How can a small helical protein hold on to a surface that mixes oily side chains with charged ones? It must bury the first kind while leaving the second with water or suitable partners. The target here is the UPF0102 protein FD169_7 from Bacillota, or possibly one domain of it, and the binder has 90 residues. Every structure and every statement about binding below comes from computation, not experiment.

Target sequence: MNKQALGQRGEVLACDYLRSTGHHIVCTNYRTRRGEIDIIAIKDGVLTFVEVKYRTDLELGHPAEAITKSKLSKFRITVLEYLQQKEIPAFSDMKFDAITILEYPGQPPQLELFEHILGP

Starting binder sequence: PPLSLLQIIALFIYFEAKYELKKMKDKEEAEKILADMQELADIVASPDMTPDQAIELIKKYRDKYSKNPDIYTVLQSNIEAIKQYVKDNQ

Computed backbone of the complex, before any changes:
């Protein structure tokens, strides 16, 4: 499976997970000149910005290792650009999360939510 | 109307700090720090605030918390976000 197909599968799985936990998907693949946000979702007034990572067992990378300070800086600026739009959902709280998907051969995909990826 | 740069920075400061402070065992101290972050966020979001003034104010709060690495980093990261945004929109 090539990188584009893995990315698309990861986003589909992440959206399905978010919907299953009661989120409404606001948009996917929000892009600006400075970066991109894979998923933007809302649940109970909480606006959640999500980075999706798809991993196999042959890749020893951890979600934290895959998210560099440079990527976090781009993510933050892209969230800032999203929030400056005229029509965004009303919200009372916001979260910056990652969803990792580990898909081992012969096993169903395993999804984990990592809350608060913008921080030490 | 759309949120301004500094209104968004104020949101980042408050909510990033809120998440860092959930980890603290001393809940009374965490509430005191969060109140400081709310105060900082309110001033940063005020209509007369400029990016340069916001940076200087955030530095004062950052330095107040030099012994709290998590809060220090939240504030430093937001200083850097202001600087990057201004640079990119010149």
């Amino acid at each position: 499976m090539n990188k584009q197909a893995l990315g698309q599968r990861g986003e589909v799985l992440a959206c399905d997970y978010l919907r299953s936990t009661g989120h409404h998907i606001v948009c996917t693949n929000y892009r600006t000149r400075r970066g991109e946000i894979d998923i933007i979702a809302i649940k109970d007034g909480v606006l959640t910005f999500v980075e999706v990572k798809y991993r196999t067992d042959l890749e020893l990378g951890h979600p934290a290792e895959a998210i560099t300070k440079s990527k976090l800086s781009k993510f933050r600026i892209t969230v800032l650009e999203y929030l400056q739009q005229k029509e965004i959902p009303a919200f009372s709280d916001m979260k910056f999360d990652a969803i990792t998907i580990l898909e081992y051969p012969g096993q169903p995909p395993q999804l984990e939510l990592f809350e608060h990826i913008l921080g030490p | 109307p759309p949120l301004s740069l500094l209104q968004i920075i104020a949101l980042f400061i408050y909510f990033e700090a809120k998440y860092e402070l959930k980890k603290m065992k001393d809940k009374e101290e965490a509430e005191k720090i969060l109140a400081d972050m709310q105060e900082l966020a309110d001033i940063v979001a005020s209509p007369d605030m400029t990016p340069d003034q916001a940076i200087e104010l955030i530095k004062k709060y950052r330095d107040k918390y030099s012994k709290n690495p998590d809060i220090y980093t939240v504030l430093q990261s937001n200083i850097e976000a202001i600087k990057q945004y201004v640079k990119d929109n010149q």

The starting design meets the target mainly through its first and fourth helices. It is the running best until a mutant surpasses it, and each mutant is made from and compared with the running best.

## Mutant 1

Problem: What does serine in place of Glu16, in binder helix 1, do?

Solution: It is predicted to impair binding. Glu16 forms a salt bridge with target Arg76, whereas the short, neutral serine only grazes target His116. Binder Phe15 gains contact with target Ser92, apparently too little to compensate.

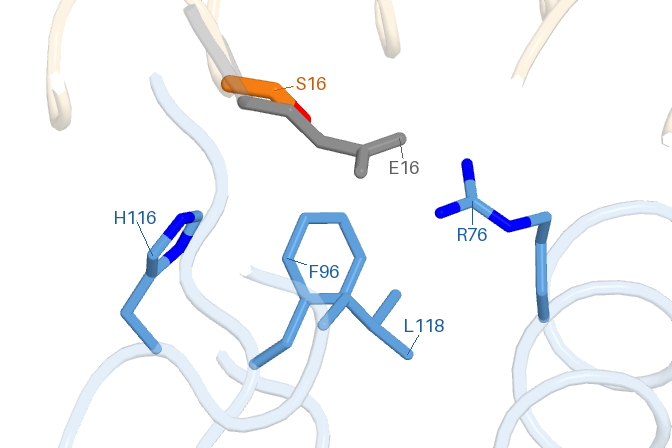
Serine (orange) in place of Glu16 (gray), with target residues in blue, including Arg76 and His116. In every panel, a dashed line is a polar contact in that particular model; the text goes by what most predictions agree on, which may be fewer bonds.

## Mutant 2

Problem: How does arginine in place of the binder's Glu16 fare?

Solution: Predicted affinity decreases sharply. The salt bridge disappears, and arginine merely brushes target His116, Leu118 and Pro120, so it seems to find no substitute partner. Binder Asp70 and Tyr85 also lose their packing against target Pro120 and Gln84, respectively.

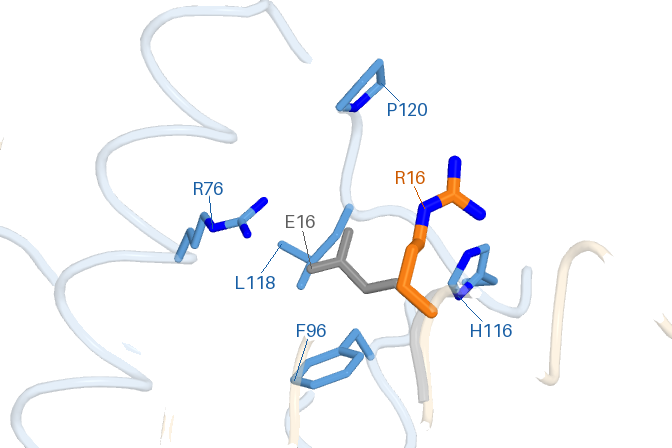
Arginine in place of Glu16, with target Arg76, His116, Leu118 and Pro120.

## Mutant 3

Problem: What follows from lysine in place of the binder's Glu16?

Solution: The predicted effect is negative. Lysine packs against target Pro120 and hydrogen-bonds to its backbone, but puts a positive charge near target Arg76. Binder Phe12 also loses contact with target Leu80 and Met94. In this setting, repulsion and poorer packing probably outweigh the gains.

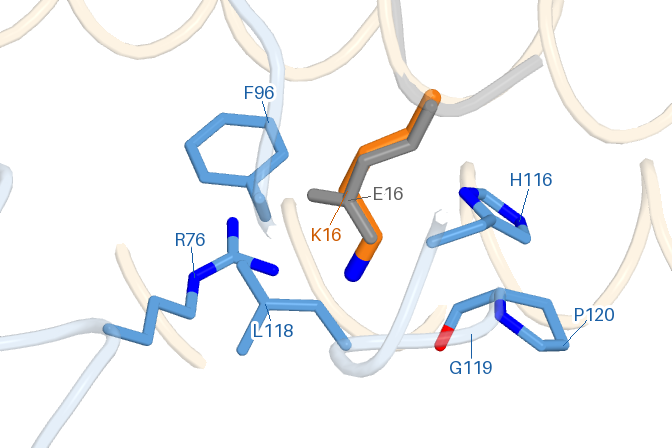
Lysine in place of Glu16, with target Arg76 and Pro120.

## Mutant 4

Problem: Does threonine in place of Val86, in binder helix 4, matter?

Solution: Predicted affinity is essentially unchanged. Neither residue makes lasting contact with the target, which may be why a hydroxyl can stand in for a methyl. Neighboring Tyr85 loses its packing against target Gln84 at no evident cost.

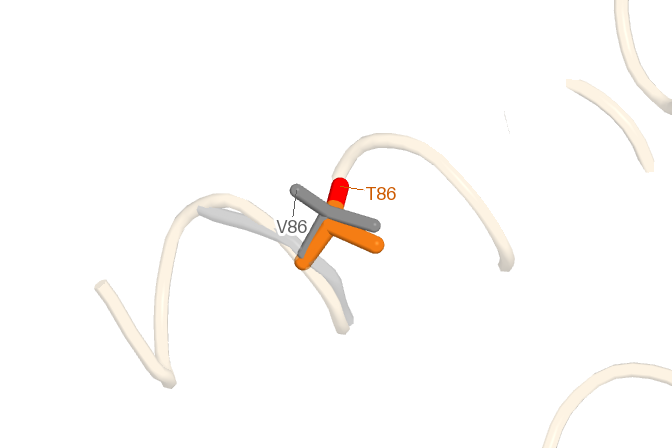
Threonine in place of Val86, with no target residue near enough to draw.

## Mutant 5

Problem: What is the effect of phenylalanine in place of Lys18, in binder helix 1?

Solution: This mutant is much less likely to bind, by the model. Lys18 pairs with target Asp93, while the uncharged ring finds no stable contact. Binder Glu20 also loses its hydrogen bond to target His116. The missing salt bridge is the likeliest cause.

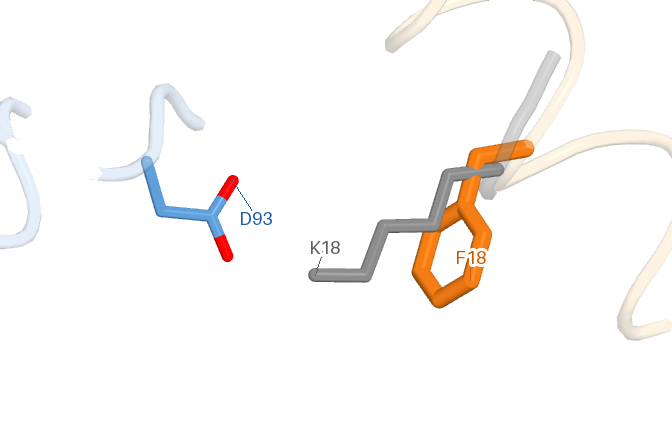
Phenylalanine in place of Lys18, with target Asp93.

## Mutant 6

Problem: What happens with glutamine in place of Glu20, in binder helix 1?

Solution: The predicted effect is neutral. Glutamine keeps the packing against target Pro120 but drops the hydrogen bond to target His116, suggesting that neither this bond nor the negative charge contributes much.

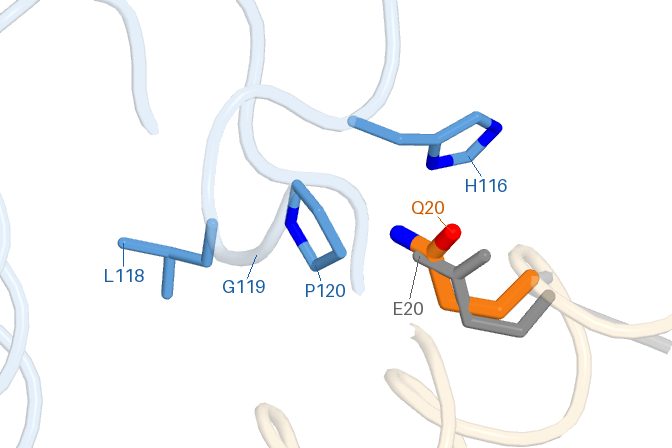
Glutamine in place of Glu20, with target His116 and Pro120.

## Mutant 7

Problem: How does valine in place of Leu3, in the binder's opening loop, perform?

Solution: It is predicted to impair binding severely. Both residues only skim target Leu83 and Gln84. Elsewhere, binder Tyr85 loses its packing against target Gln84, while new contacts form with target Arg76 and Ser92. These changes do not explain so large a drop.

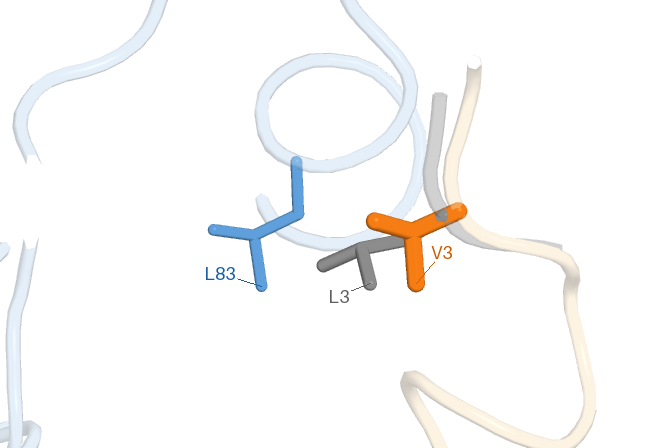
Valine in place of Leu3, with target Leu83.

## Mutant 8

Problem: What comes of tryptophan in place of Leu11, in binder helix 1?

Solution: Predicted affinity decreases greatly. Leucine rests against target Phe91, whereas tryptophan lies against target Ser92 and Met94. The bulky indole probably cannot reproduce leucine's hydrophobic fit, and new contacts at both ends of the binder do not rescue it.

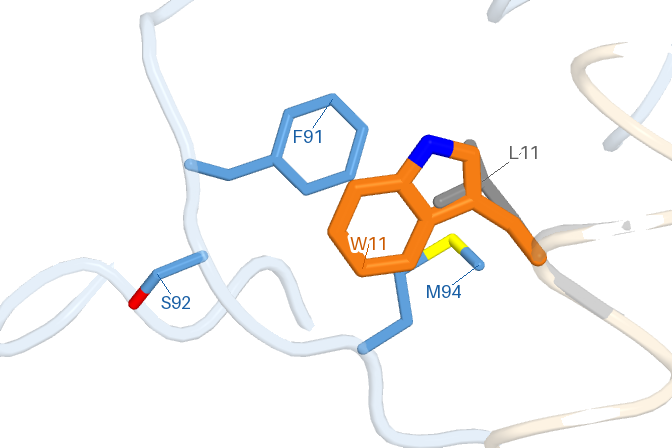
Tryptophan in place of Leu11, with target Phe91, Ser92 and Met94.

## Mutant 9

Problem: What does valine in place of Thr73, in binder helix 4, change?

Solution: By the model, binding is about as likely as before. The two similarly shaped side chains both lean on target Pro120, so the threonine hydroxyl appears dispensable.

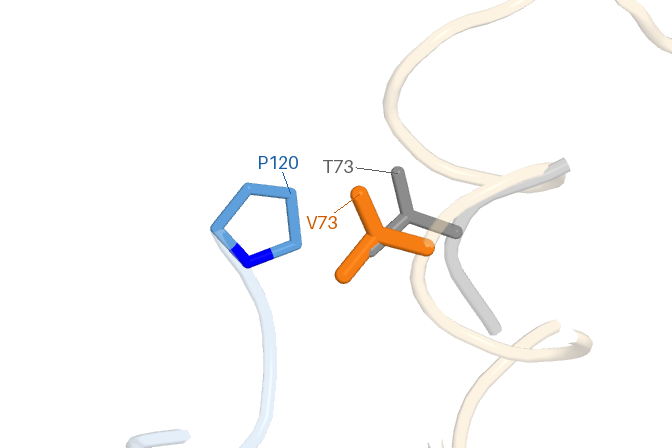
Valine in place of Thr73, with target Pro120.

## Mutant 10

Problem: How does the design respond to tyrosine in place of Phe12, in binder helix 1?

Solution: The replacement is predicted to impair binding. Phe12 nestles among target Arg76, Val79, Leu80, Met94 and Phe96. Tyrosine keeps most of this packing, though not with Leu80, and hydrogen-bonds to the backbone of Arg76 and Leu80. Those bonds may not repay the cost of burying a hydroxyl in a largely oily pocket.

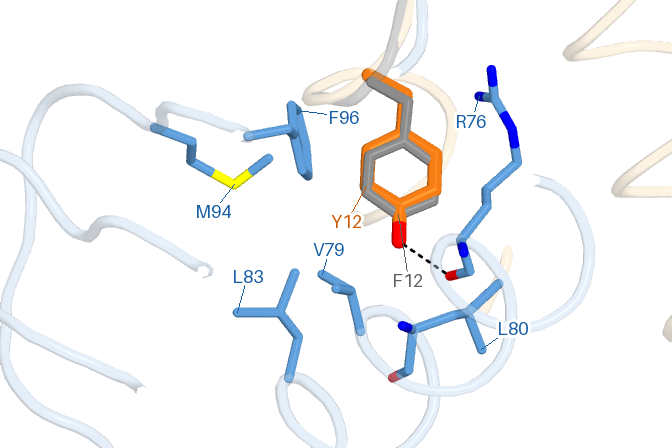
Tyrosine in place of Phe12, with target Arg76, Val79, Leu80, Met94 and Phe96.

## Mutant 11

Problem: And methionine in place of the binder's Phe12?

Solution: Predicted affinity decreases. Methionine retains only target Val79 and Phe96 as packing partners, and binder Tyr85 loses contact with target Leu80. A slender, flexible chain probably fills this pocket less well than a flat ring, even though both are hydrophobic.

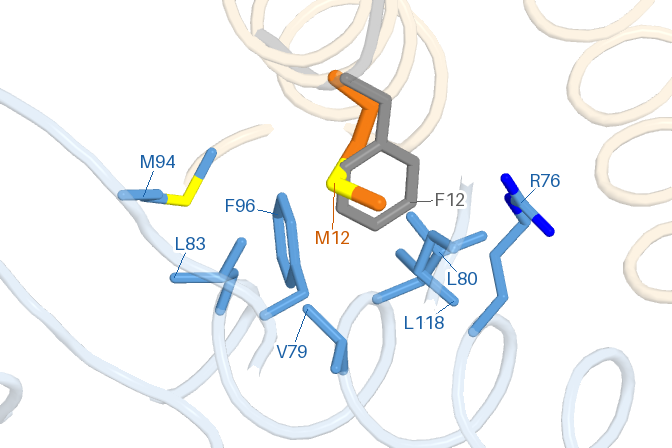
Methionine in place of Phe12, with target Val79, Leu80, Met94 and Phe96.

## Mutant 12

Problem: What results from aspartate in place of the binder's Glu16?

Solution: The mutant is less likely to bind, by the model. The salt bridge with target Arg76 survives, so charge alone is not enough. Binder Glu20 loses its hydrogen bond to target His116, but mutant 6 tolerates that loss. The shorter side chain may pair with Arg76 in a less favorable geometry.

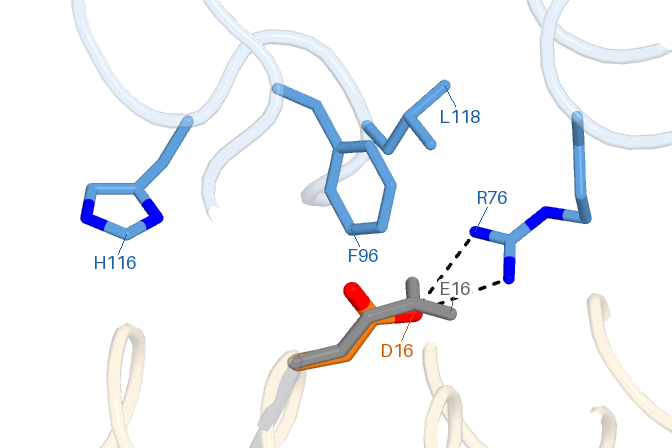
Aspartate in place of Glu16, with target Arg76 and His116.

## Mutant 13

Problem: What is the effect of leucine in place of Ala81, in binder helix 4?

Solution: It is predicted to improve binding. Alanine hardly reaches target Arg76 and Ile77, while leucine packs against both and against Leu80, probably covering hydrophobic surface that alanine leaves open. Binder Tyr19 also gains a hydrogen bond to target Asp93. This mutant becomes the running best, and Leu81 is carried forward.

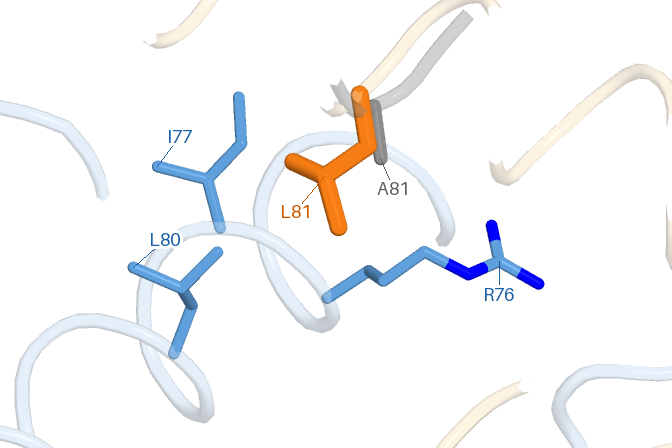
Leucine in place of Ala81, with target Arg76, Ile77 and Leu80.

## Mutant 14

Problem: How does aspartate in place of Ser77, in binder helix 4, fare?

Solution: Predicted affinity holds steady, and Ser77 stays. A glancing contact with target Arg76 becomes a salt bridge, but its benefit may be canceled by the cost of drawing water away from the charges.

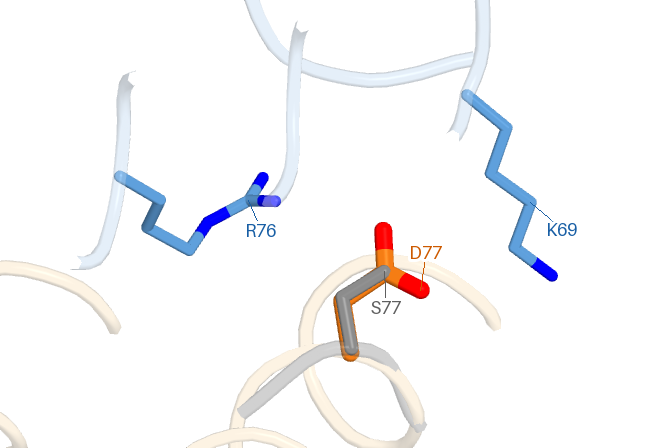
Aspartate in place of Ser77, with target Lys69 and Arg76.

## Mutant 15

Problem: With Leu81 in the binder, what does lysine in place of Glu16 do?

Solution: The predicted effect is positive. Lysine gives up the salt bridge with target Arg76, packs against target His116 and Pro120, and hydrogen-bonds to the backbone of Gly119. Binder Phe12 adds contacts with target Leu83 and Pro120, although binder Tyr19 and Glu20 lose hydrogen bonds.

Only Leu81 distinguishes this sequence from mutant 3, so the value of the lysine depends on it. Leucine's packing against target Arg76 may favor an arrangement that keeps the two positive charges apart. This mutant becomes the running best, with both replacements carried forward.

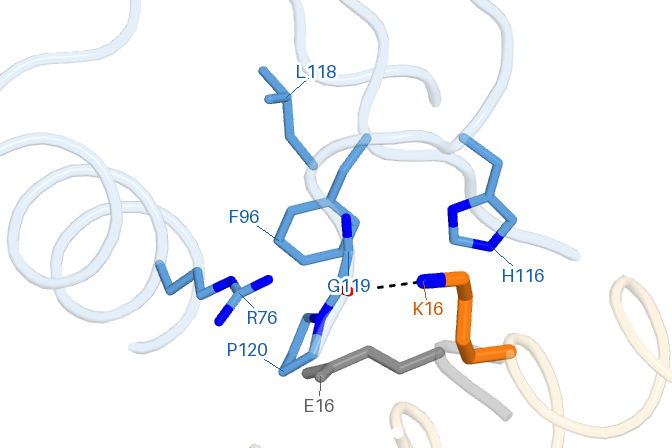
Lysine in place of Glu16, with target Arg76, His116, Gly119 and Pro120.

## Mutant 16

Problem: What happens with valine in place of the binder's Phe12?

Solution: Predicted affinity decreases steeply. Phe12 now touches target Val79, Leu80, Leu83, Met94, Phe96 and Pro120. With valine, the model cannot place the binder reliably, so no new contacts can be described. Presumably valine is too small to fill the pocket.

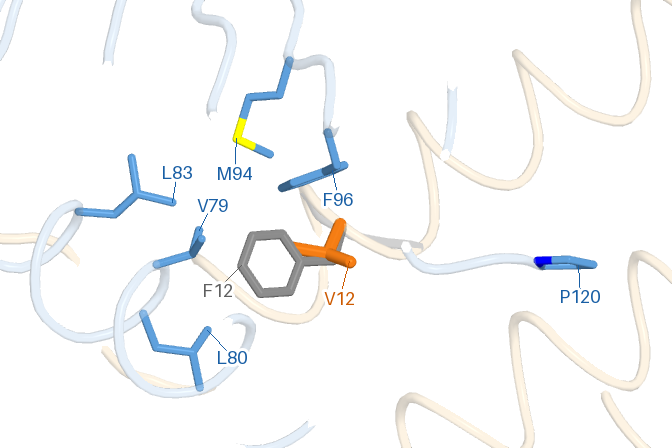
Valine in place of Phe12, with target Val79, Leu80, Leu83, Met94, Phe96 and Pro120.

## Mutant 17

Problem: What does tryptophan in place of the binder's Ser77 do?

Solution: Binding becomes far less likely, by the model. In the running best, serine sits against target Pro120; tryptophan meets target Arg76 instead. Binder Lys16 loses its contacts with target His116 and Gly119, and binder Tyr19 its hydrogen bond to the backbone of target Glu115. The large ring may displace the target's C-terminal loop.

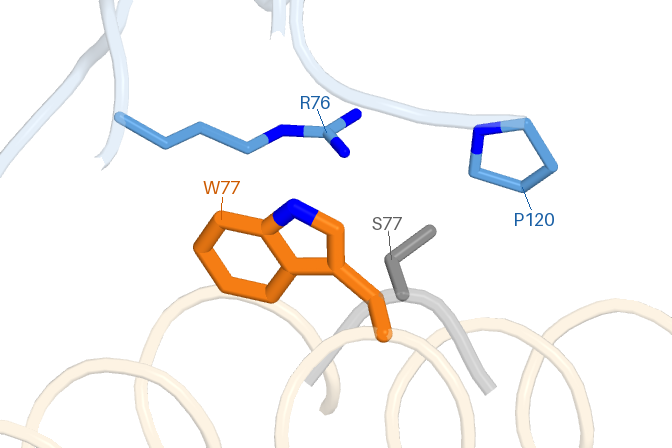
Tryptophan in place of Ser77, with target Arg76 and Pro120.

## Mutant 18

Problem: How does tryptophan in place of the binder's Lys16 compare?

Solution: The predicted effect is negligible, and Lys16 stays. Tryptophan only brushes target Pro120, giving up lysine's contacts with target His116 and Gly119, and binder Tyr19 parts from target Glu115. New hydrogen bonds from binder Asn78 to target Arg76 and from the backbone of binder Leu3 to target Gln84 may compensate. Lysine thus seems not to be uniquely required.

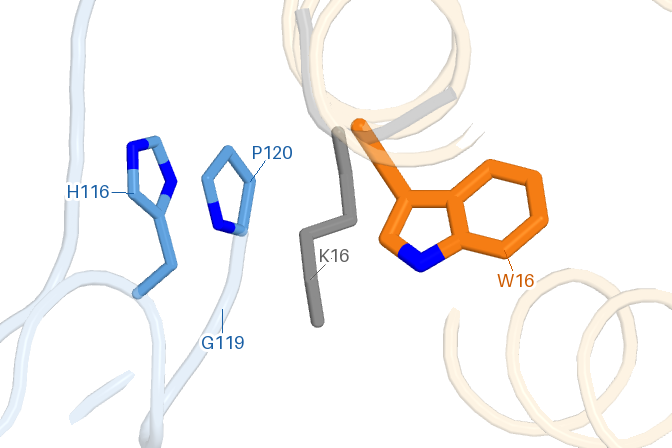
Tryptophan in place of Lys16, with target His116, Gly119 and Pro120.

## The resulting design

The overall best is mutant 15, with leucine in place of Ala81 and lysine in place of Glu16. It is much more likely to bind than the starting design, by the model, and its interface is predicted with confidence.

Final binder sequence: PPLSLLQIIALFIYFKAKYELKKMKDKEEAEKILADMQELADIVASPDMTPDQAIELIKKYRDKYSKNPDIYTVLQSNIELIKQYVKDNQ

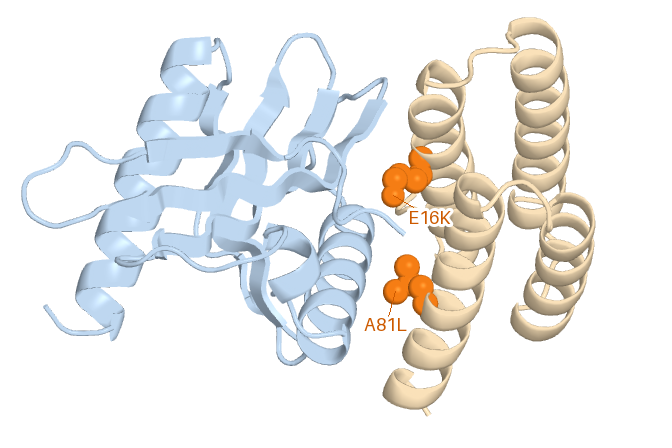
The final complex, with the target pale blue, the binder pale orange and the side chains that differ from the start as orange spheres.

## What this target wants

The predictions favor a hydrophobic center of closely fitted side chains. Phenylalanine at binder position 12 suits the pocket around target Val79, Leu80, Met94 and Phe96, leucine at 11 suits target Phe91, and leucine at 81 covers target Arg76, Ile77 and Leu80. Binder Ile8, Phe15 and Tyr85 extend this packing, though none is tested by replacement.

Around that center, the predictions favor a positive side chain at binder position 18, facing target Asp93, and a small one at 77. Binder Asp88 pairs with target Arg34, also untested. Position 16 depends on context: glutamate does best alongside Ala81, but with Leu81, lysine is preferred to it and tryptophan does about as well as lysine. Positions 20, 73 and 86 tolerate conservative replacements.

The predictions argue against smaller or more polar residues at binder position 12, tryptophan at 11 or 77, trading the charge at 18 for an aromatic ring and, for unclear reasons, valine at 3. An added salt bridge or hydrogen bond does not by itself raise predicted affinity, and a replacement rejected once can merit another test after the nearby packing changes.